# Varying a nanobody against an archaeal ribosomal-protein-alanine N-acetyltransferase

The target was an archaeal ribosomal-protein-alanine N-acetyltransferase.

Target sequence: MFSVIKIASETLTEQYNPSLFNYFYETYPQGFLVAEKAHKIIGFIVGVKTSINSARILMLSVSKPYRRQKIGSTLLKQFIEQITKEHIRNITLEVRTKNHEAIKFYEKHDFKITNKITKFYQNGEDAYIMEKTLF

Starting nanobody, numbered sequentially rather than by an antibody scheme: QVQLQESGGGLVQAGGSLRLSCAASGFIFSYYLMGWYRQAPGKEREFVAAILNGQPPGYADSVKGRFTISRDNAKNTVYLQMNSLKPEDTAVYYCAAMLAVVATTVEYWGQGTQVTVSS

Computed backbone of the complex, before any changes:
């Protein structure tokens, strides 16, 4: 259904180069994966290392027409496989407390809510911190 | 209430050095990609440098090797060490904070500090 999960540095063209992604593209290309179909990016995950043993997922996005086709799960599993090769043992992320769909998605992948930060987002919305141990 | 307060700007001769500081408050500093942008007269604001905890810093090509960004999470402060300054570096320098999970743009800007490099 979708073509390939690739490291963004291998397939990203100028037409898929949003303004802030250049930093992540240059500093940790292994943590920047895309899903491609018919030469178009239909989803992506951006993650970074936060310490020698820890990573943080910054974004996981799938284009609306392609949602509910396990593309998000595939991106997440491939990201986890990549960082496991680099001996990362803990992953964290932030989600809006009202984003019940995302929370359920990450819980299915063995993430747990470990903290809540009030007024985390610019619009005043709260975040949950979710974590997964990879041992 | 979020505040970004720059300091350290001024007038310097070409070849000289300046160190900019940006003190941050009102958000959890360790979660933010912190950076510097600059705007010369008549030009668009442009990226200079950025740093996220646990990652190497990133730089615009025009400043690589001359500028160094760093951060001190205990002091909620980001720094820009500018060496070998050129007249082309003359600009207002802005501290920027980006919460990467939601931002394709800068979320908070400082007021800016003027750097003027004379020939």
């Amino acid at each position: 259904m979708f073509s390939v999960i690739k490291i963004a540095s291998e397939t990203l063209t100028e037409q898929y180069n949003p303004s802030l992604f250049n930093y992540f593209y240059e500093t940790y290309p292994q943590g920047f994966l895309v899903a491609e179909k018919a030469h178009k990016i239909i989803g992506f995950i951006v993650g970074v290392k936060t310490s020698i043993n820890s990573a943080r997922i910054l974004m996981l996005s799938v284009s609306k027409p392609y949602r509910r086709q396990k593309i998000g799960s595939t991106l997440l599993k491939q990201f986890i496989e990549q960082i496991t090769k680099e001996h990362i043992r803990n992953i964290t992320l932030e989600v809006r407390t009202k984003n019940h769909e995302a929370i359920k998605f990450y819980e299915k992948h063995d993430f747990k809510i470990t903290n809540k930060i009030t007024k985390f987002y610019q619009n005043g919305e709260d975040a949950y911190i979710m974590e997964k141990t990879l041992f | 209430q979020v505040q970004l307060q720059e300091s350290g700007g001024g007038l310097v001769q070409a070849g000289g050095s300046l160190r900019l500081s940006c003190a941050a408050s009102g958000f959890i500093f360790s979660y933010y990609l912190m950076g510097w942008y600059r705007q010369a007269p008549g030009k668009e604001r442009e990226f200079v440098a950025a740093i996220l905890n646990g990652q190497p810093p990133g730089y615009a090509d025009s400043v690589k090797g001359r500028f160094t960004i760093s951060r001190d999470n205990a002091k909620n402060t980001v720094y820009l060490q500018m060496n070998s300054l050129k007249p082309e570096d003359t600009a207002v320098y802005y501290c920027a904070a980006m919460l990467a999970v939601v931002a394709t743009t800068v979320e908070y800007w400082g007021q800016g500090t003027q750097v003027t490099v004379s020939s």

All structures, gains and losses described here were computed predictions, and none was tested by experiment.

## Trial 1: Tyrosine 31 to phenylalanine

Binder Tyr31, in CDR1, lay against target Arg56, Glu94, Ile117, Phe120 and Ile129, and its backbone hydrogen-bonded to Arg56. Mutating it to phenylalanine produced a large predicted loss, so the starting design remained the incumbent, the best so far.

The variant could not be placed reliably on the target. Only a hydroxyl had been removed, which suggested that this group mattered beside the charged residues, although it had shown no hydrogen bond of its own.

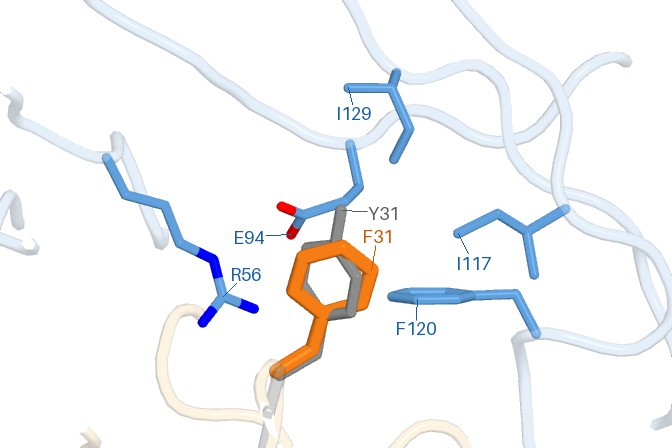
Tyrosine 31 (gray) to phenylalanine (orange), overlaid on the earlier pose, with target Arg56, Glu94, Ile117, Phe120 and Ile129 in blue. These views use one predicted model apiece and draw its polar contacts as dashes; some don't hold up in repeat predictions, and the text doesn't count them.

## Trial 2: Valine 106 to glutamate

Binder Val106, in CDR3, had no consistent partner on the target. Glutamate brought a predicted gain and was carried forward.

It rested against target Tyr121 and hydrogen-bonded to the backbone of Gln122. Binder Val2, Ile28 and Leu33 also found new contacts, while Val101 left target Leu58. The longer, polar side chain probably helped by reaching a loop backbone that valine could not engage.

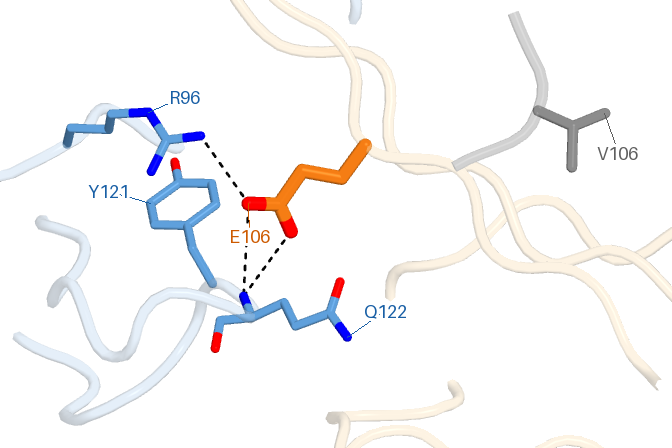
Valine 106 to glutamate, with the old binder overlaid on the new pose, near target Arg96, Tyr121 and Gln122.

## Trial 3: Alanine 50 to tryptophan

Binder Ala50, in CDR2, only grazed target Tyr23. With tryptophan the prediction was essentially unchanged, and the incumbent stayed.

The indole met Tyr23 and hydrogen-bonded to target Ser19, which also gained a bond from binder Tyr37. There was apparently room for a large residue beside this helix, but no net reward for the added contacts.

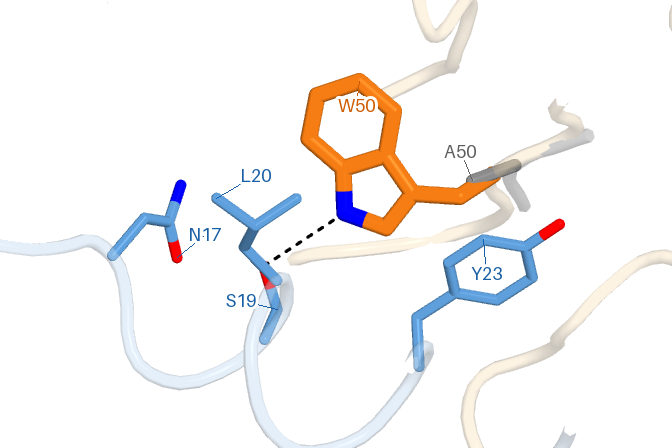
Alanine 50 to tryptophan, with target Asn17, Ser19, Leu20 and Tyr23.

## Trial 4: Methionine 98 to phenylalanine and threonine 104 to glycine

In the binder's CDR3, Met98 leaned on target Leu20, and Thr104 brushed target Glu14 and Arg96. Together the mutations gave a predicted gain, and both entered the incumbent.

Phe98 kept the Leu20 contact, whereas Gly104 had no lasting partner. A rigid ring may have fitted the leucine better, or glycine may have eased the loop's turn, but neither mutation was tried alone.

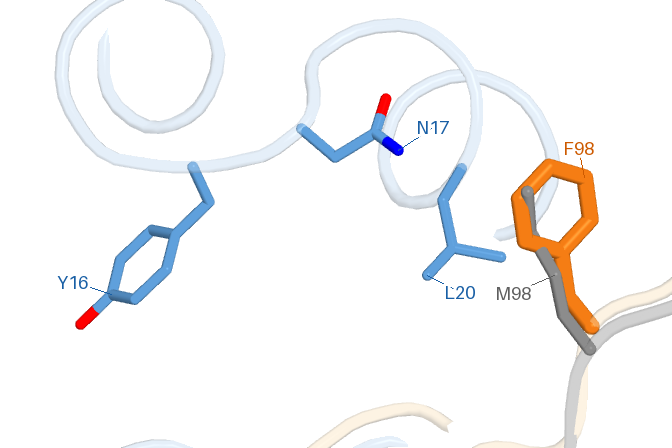
Methionine 98 to phenylalanine, with target Tyr16, Asn17 and Leu20.

## Trial 5: Valine 101 to threonine

Binder Val101, in CDR3, touched target Tyr121. A predicted gain followed its mutation to threonine, making this the new incumbent.

Thr101 contacted target Glu94 and Tyr121, hydrogen-bonded to Tyr121, and paired its backbone with that of target Leu58. Binder Val102 also bonded to the Leu58 backbone and reached target Met59, although binder Ala100 left Leu58 and Glu106 lost a salt bridge to target Arg96. Threonine keeps valine's branched shape but swaps a methyl for a hydroxyl, which plausibly suited this partly polar spot and helped align the backbones.

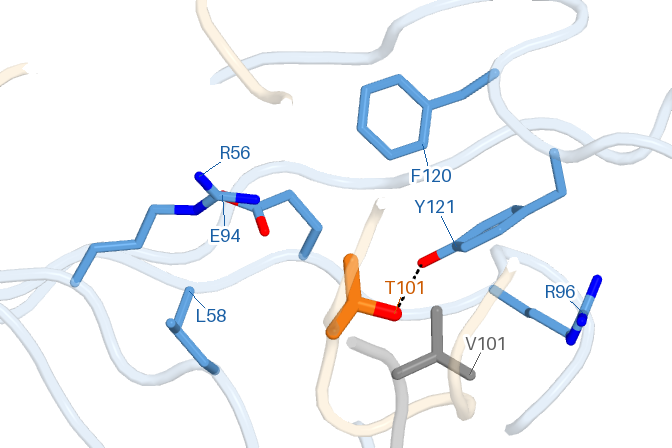
Valine 101 to threonine, with target Leu58, Glu94, Arg96 and Tyr121.

## Trial 6: Tyrosine 31 to isoleucine and glutamine 55 to leucine

Binder Tyr31 sat among target Arg56, Glu94, Ile117 and Phe120. Gln55, in CDR2, touched target Val48 and hydrogen-bonded to the Lys49 backbone. The pair of mutations caused a predicted loss and was dropped.

Ile31 kept the backbone bond to Arg56 but otherwise met only Phe120. Leu55 contacted target Tyr23, Thr27, Tyr28 and Val48 but gave up the Lys49 bond. Either the missing ring or the missing amide could have been responsible.

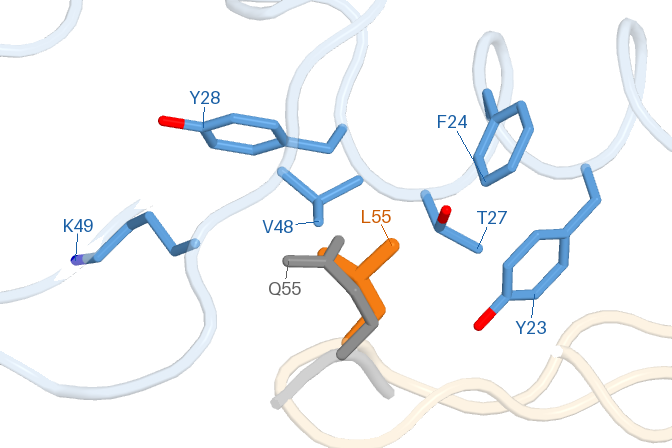
Glutamine 55 to leucine, with target Tyr23, Thr27, Tyr28, Val48 and Lys49.

## Trial 7: Tyrosine 31 to asparagine and valine 102 to histidine

Binder Tyr31 had the same partners as before. Val102, in CDR3, paired backbones with target Leu58 and nestled against target Met59, Val95 and Tyr106. The result was a predicted loss, and neither mutation was kept.

Asn31 retained only the backbone bond to target Arg56. His102 touched target Leu60 and hydrogen-bonded to target Tyr106, but binder positions 101 and 102 both lost their bonds to Leu58. Thinner CDR1 packing and a disturbed CDR3 were both plausible causes.

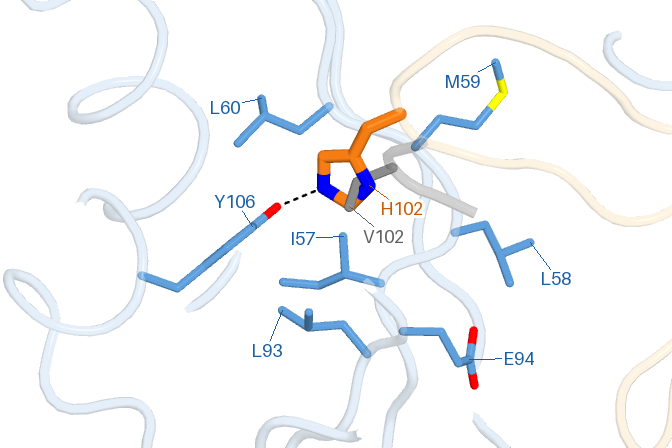
Valine 102 to histidine, with target Leu58, Met59, Leu60 and Tyr106.

## Trial 8: Leucine 99 to alanine

Binder Leu99, in CDR3, lay against target Phe120 and Tyr121. Shortening it led to a large predicted loss, so leucine stayed.

Ala99 made no persistent contact. Despite a few new contacts elsewhere, binder Tyr31 lost its packing with target Arg56, and binder Tyr37 and Leu52 lost hydrogen bonds to target Ser19 and Tyr23, respectively. Leucine's hydrophobic bulk against the aromatic pair probably helped seat the whole nanobody.

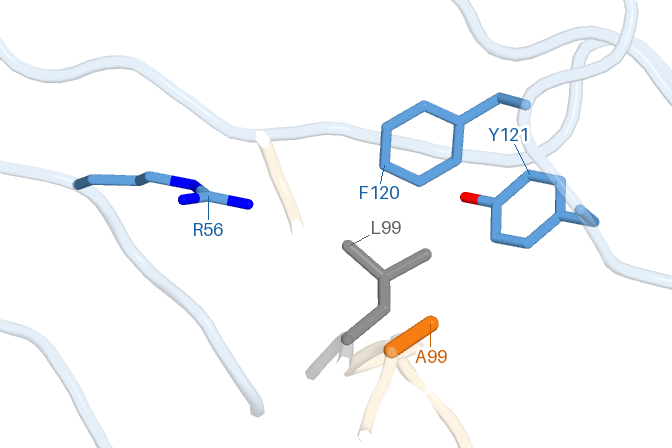
Leucine 99 to alanine, with target Arg56, Phe120 and Tyr121.

## Trial 9: Threonine 101 to histidine

Binder Thr101 touched target Glu94 and hydrogen-bonded to Tyr121 and the Leu58 backbone. Histidine registered a predicted loss and was set aside.

His101 met only Tyr121, and neighbouring binder Val102 lost its hold on target Leu58, Met59 and Val95. Polarity alone seemed insufficient here, as the imidazole was probably too bulky to let the backbones meet.

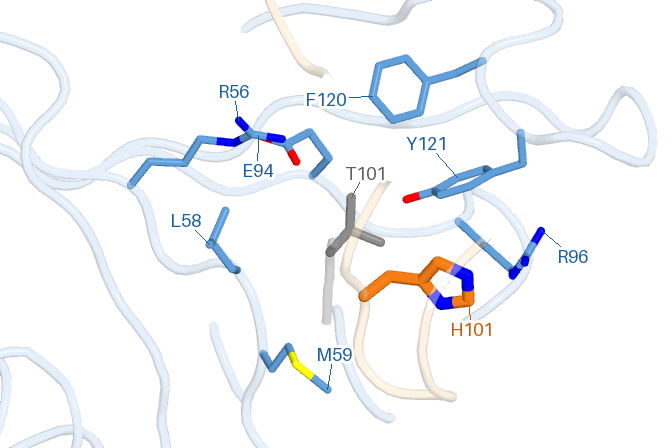
Threonine 101 to histidine, with target Leu58, Met59, Glu94 and Tyr121.

## Trial 10: Valine 102 to tryptophan

Binder Val102, bonded to the target's Leu58 backbone and touching its Met59, Val95 and Tyr106, was now mutated alone. Tryptophan yielded a predicted loss, and the incumbent stood.

Trp102 contacted only target Leu60, and binder Thr101 lost its bonds to target Leu58 and Tyr121. This echoed the variant containing His102, suggesting that large rings here pushed the loop out of register.

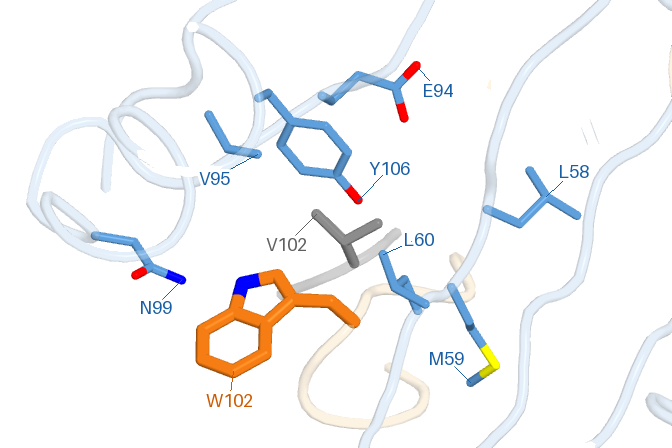
Valine 102 to tryptophan, with target Leu58, Met59, Leu60, Val95 and Tyr106.

## Trial 11: Isoleucine 51 to threonine and alanine 100 to valine

Binder Ile51, in CDR2, skimmed target Tyr23, while Ala100, in CDR3, touched target Met59. This combination earned a predicted gain and became the incumbent.

Thr51 remained peripheral. Val100 reached target Phe24, Leu58 and Met59 and added a backbone hydrogen bond to Arg56, though binder Val102 left target Val95. Better filling of a hydrophobic patch by Val100 was the likelier explanation, but a contribution from Thr51 could not be excluded.

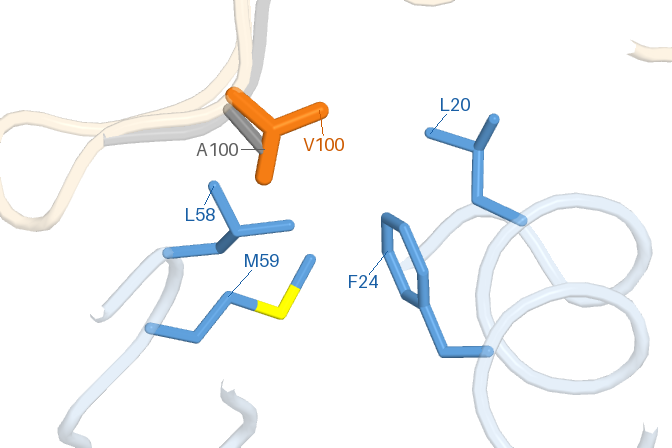
Alanine 100 to valine, with target Leu20, Phe24, Leu58 and Met59.

## Trial 12: Leucine 52 to methionine

Binder Leu52, in CDR2, contacted target Tyr23 and Val48, with a backbone hydrogen bond to Tyr23. Methionine left the prediction about level and was not adopted.

Met52 preserved those interactions and extended to target Phe24 and Leu58, while binder Thr101 lost its bond to target Tyr121. That loss, or the cost of ordering a flexible side chain, may have offset the extra packing.

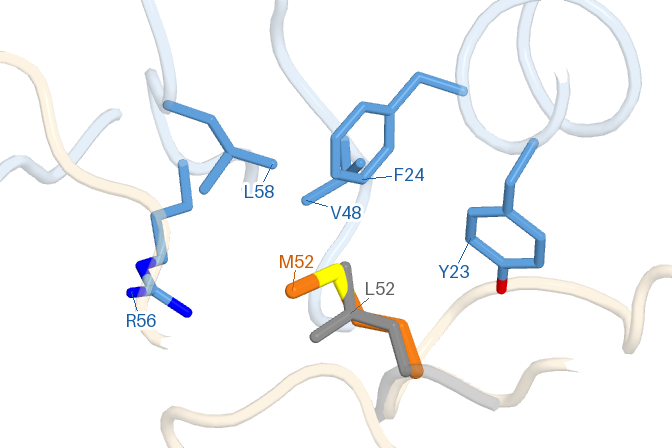
Leucine 52 to methionine, with target Tyr23, Phe24, Val48 and Leu58.

## Trial 13: Glycine 54 to tyrosine

Binder Gly54, in CDR2, made only glancing contact with target Lys49 and Thr50. Neither a predicted gain nor a loss came of the mutation, so glycine remained.

Tyr54 stretched along target Lys49, Thr50 and Ser51 and hydrogen-bonded to the Ile52 backbone, but binder Gln55 lost a bond to target Thr27. The variant appeared to have traded interactions of similar value.

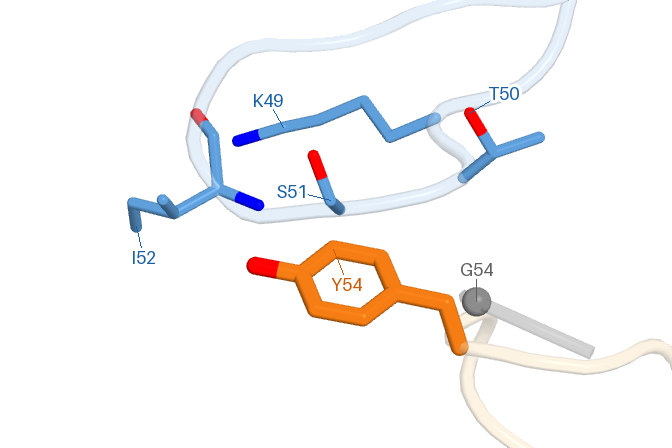
Glycine 54 to tyrosine, with target Lys49, Thr50, Ser51 and Ile52.

## Trial 14: Tyrosine 31 to asparagine and glutamate 107 to aspartate

Binder Tyr31 still spanned target Arg56, Glu94, Ile117 and Phe120, and Glu107, in CDR3, lightly brushed target Asn17. The predicted loss was large, and both mutations were discarded.

Asn31 again kept only its backbone bond, while the Asp107 backbone bonded to target Gln122. Binder Gln55 and Val100 lost bonds to target Thr27 and Arg56, respectively. Every variant lacking Tyr31 had fared worse, making its removal the main suspect, although the aspartate's share was unknown.

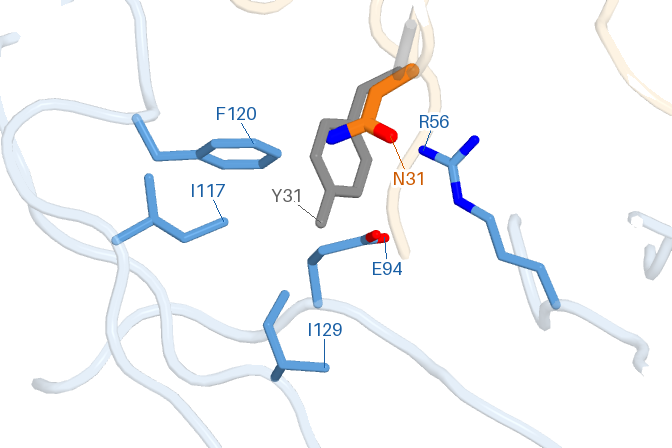
Tyrosine 31 to asparagine, with target Arg56, Glu94, Ile117, Phe120 and Ile129.

## Trial 15: Proline 57 to phenylalanine

Binder Pro57, in CDR2, was just within reach of target Tyr23 and Thr27. Phenylalanine came out as a predicted loss, leaving the incumbent in place.

Phe57 was no more engaged than proline. Binder Leu33 lost contact with target Phe24, and binder Gln55 with target Thr27 and Val48. The position's own contacts did not explain the result, but proline's rigidity may have supported the loop.

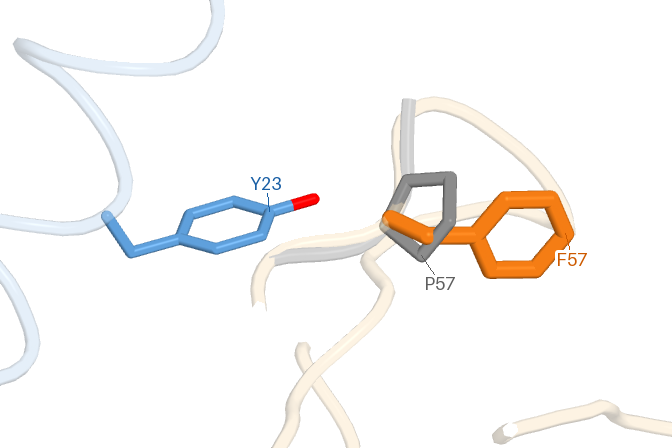
Proline 57 to phenylalanine, with target Tyr23.

## The final design

The best design was the incumbent from trial 11, a large predicted gain over the start. It carried isoleucine 51 to threonine, methionine 98 to phenylalanine, alanine 100 to valine, valine 101 to threonine, threonine 104 to glycine and valine 106 to glutamate.

Final sequence: QVQLQESGGGLVQAGGSLRLSCAASGFIFSYYLMGWYRQAPGKEREFVAATLNGQPPGYADSVKGRFTISRDNAKNTVYLQMNSLKPEDTAVYYCAAFLVTVAGTEEYWGQGTQVTVSS

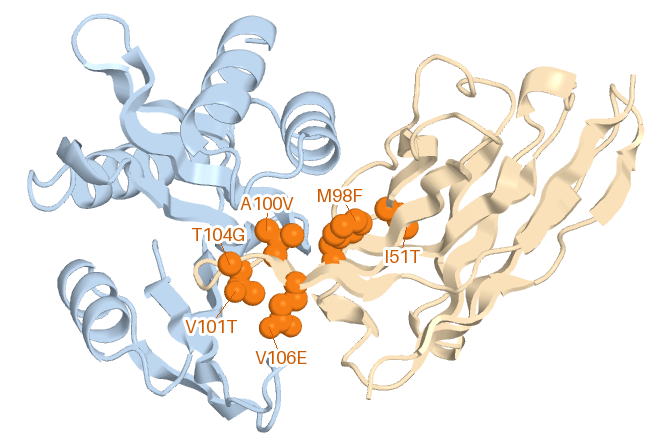
The final complex, with the target in pale blue, the binder in pale orange and the side chains that differ from the start as orange spheres.

## What this target wanted from a binder

The predictions favored two binder anchors: Tyr31, hydroxyl included, among target Arg56, Glu94, Ile117 and Phe120, and hydrophobic Leu99 against target Phe120 and Tyr121. Beside target Leu58 and Met59, they favored compact, branched CDR3 residues, with valines at 100 and 102 flanking a threonine that could hydrogen-bond to target Tyr121. Binder Glu106 supplied polar reach to the target's Gln122 backbone. Binder Leu33, Leu52 and Phe98 gave hydrophobic cover to the target helix bearing Leu20 and Tyr23, though Phe98, like Val100, was introduced only as part of a pair.

The predictions argued against replacing binder Tyr31, trimming Leu99, putting bulky rings at 101 or 102, or exchanging Pro57 for phenylalanine. Larger residues at 50, 52 and 54 added contacts without predicted benefit, so preserving the anchors and the CDR3 backbone pairing appeared more useful than enlarging the interface.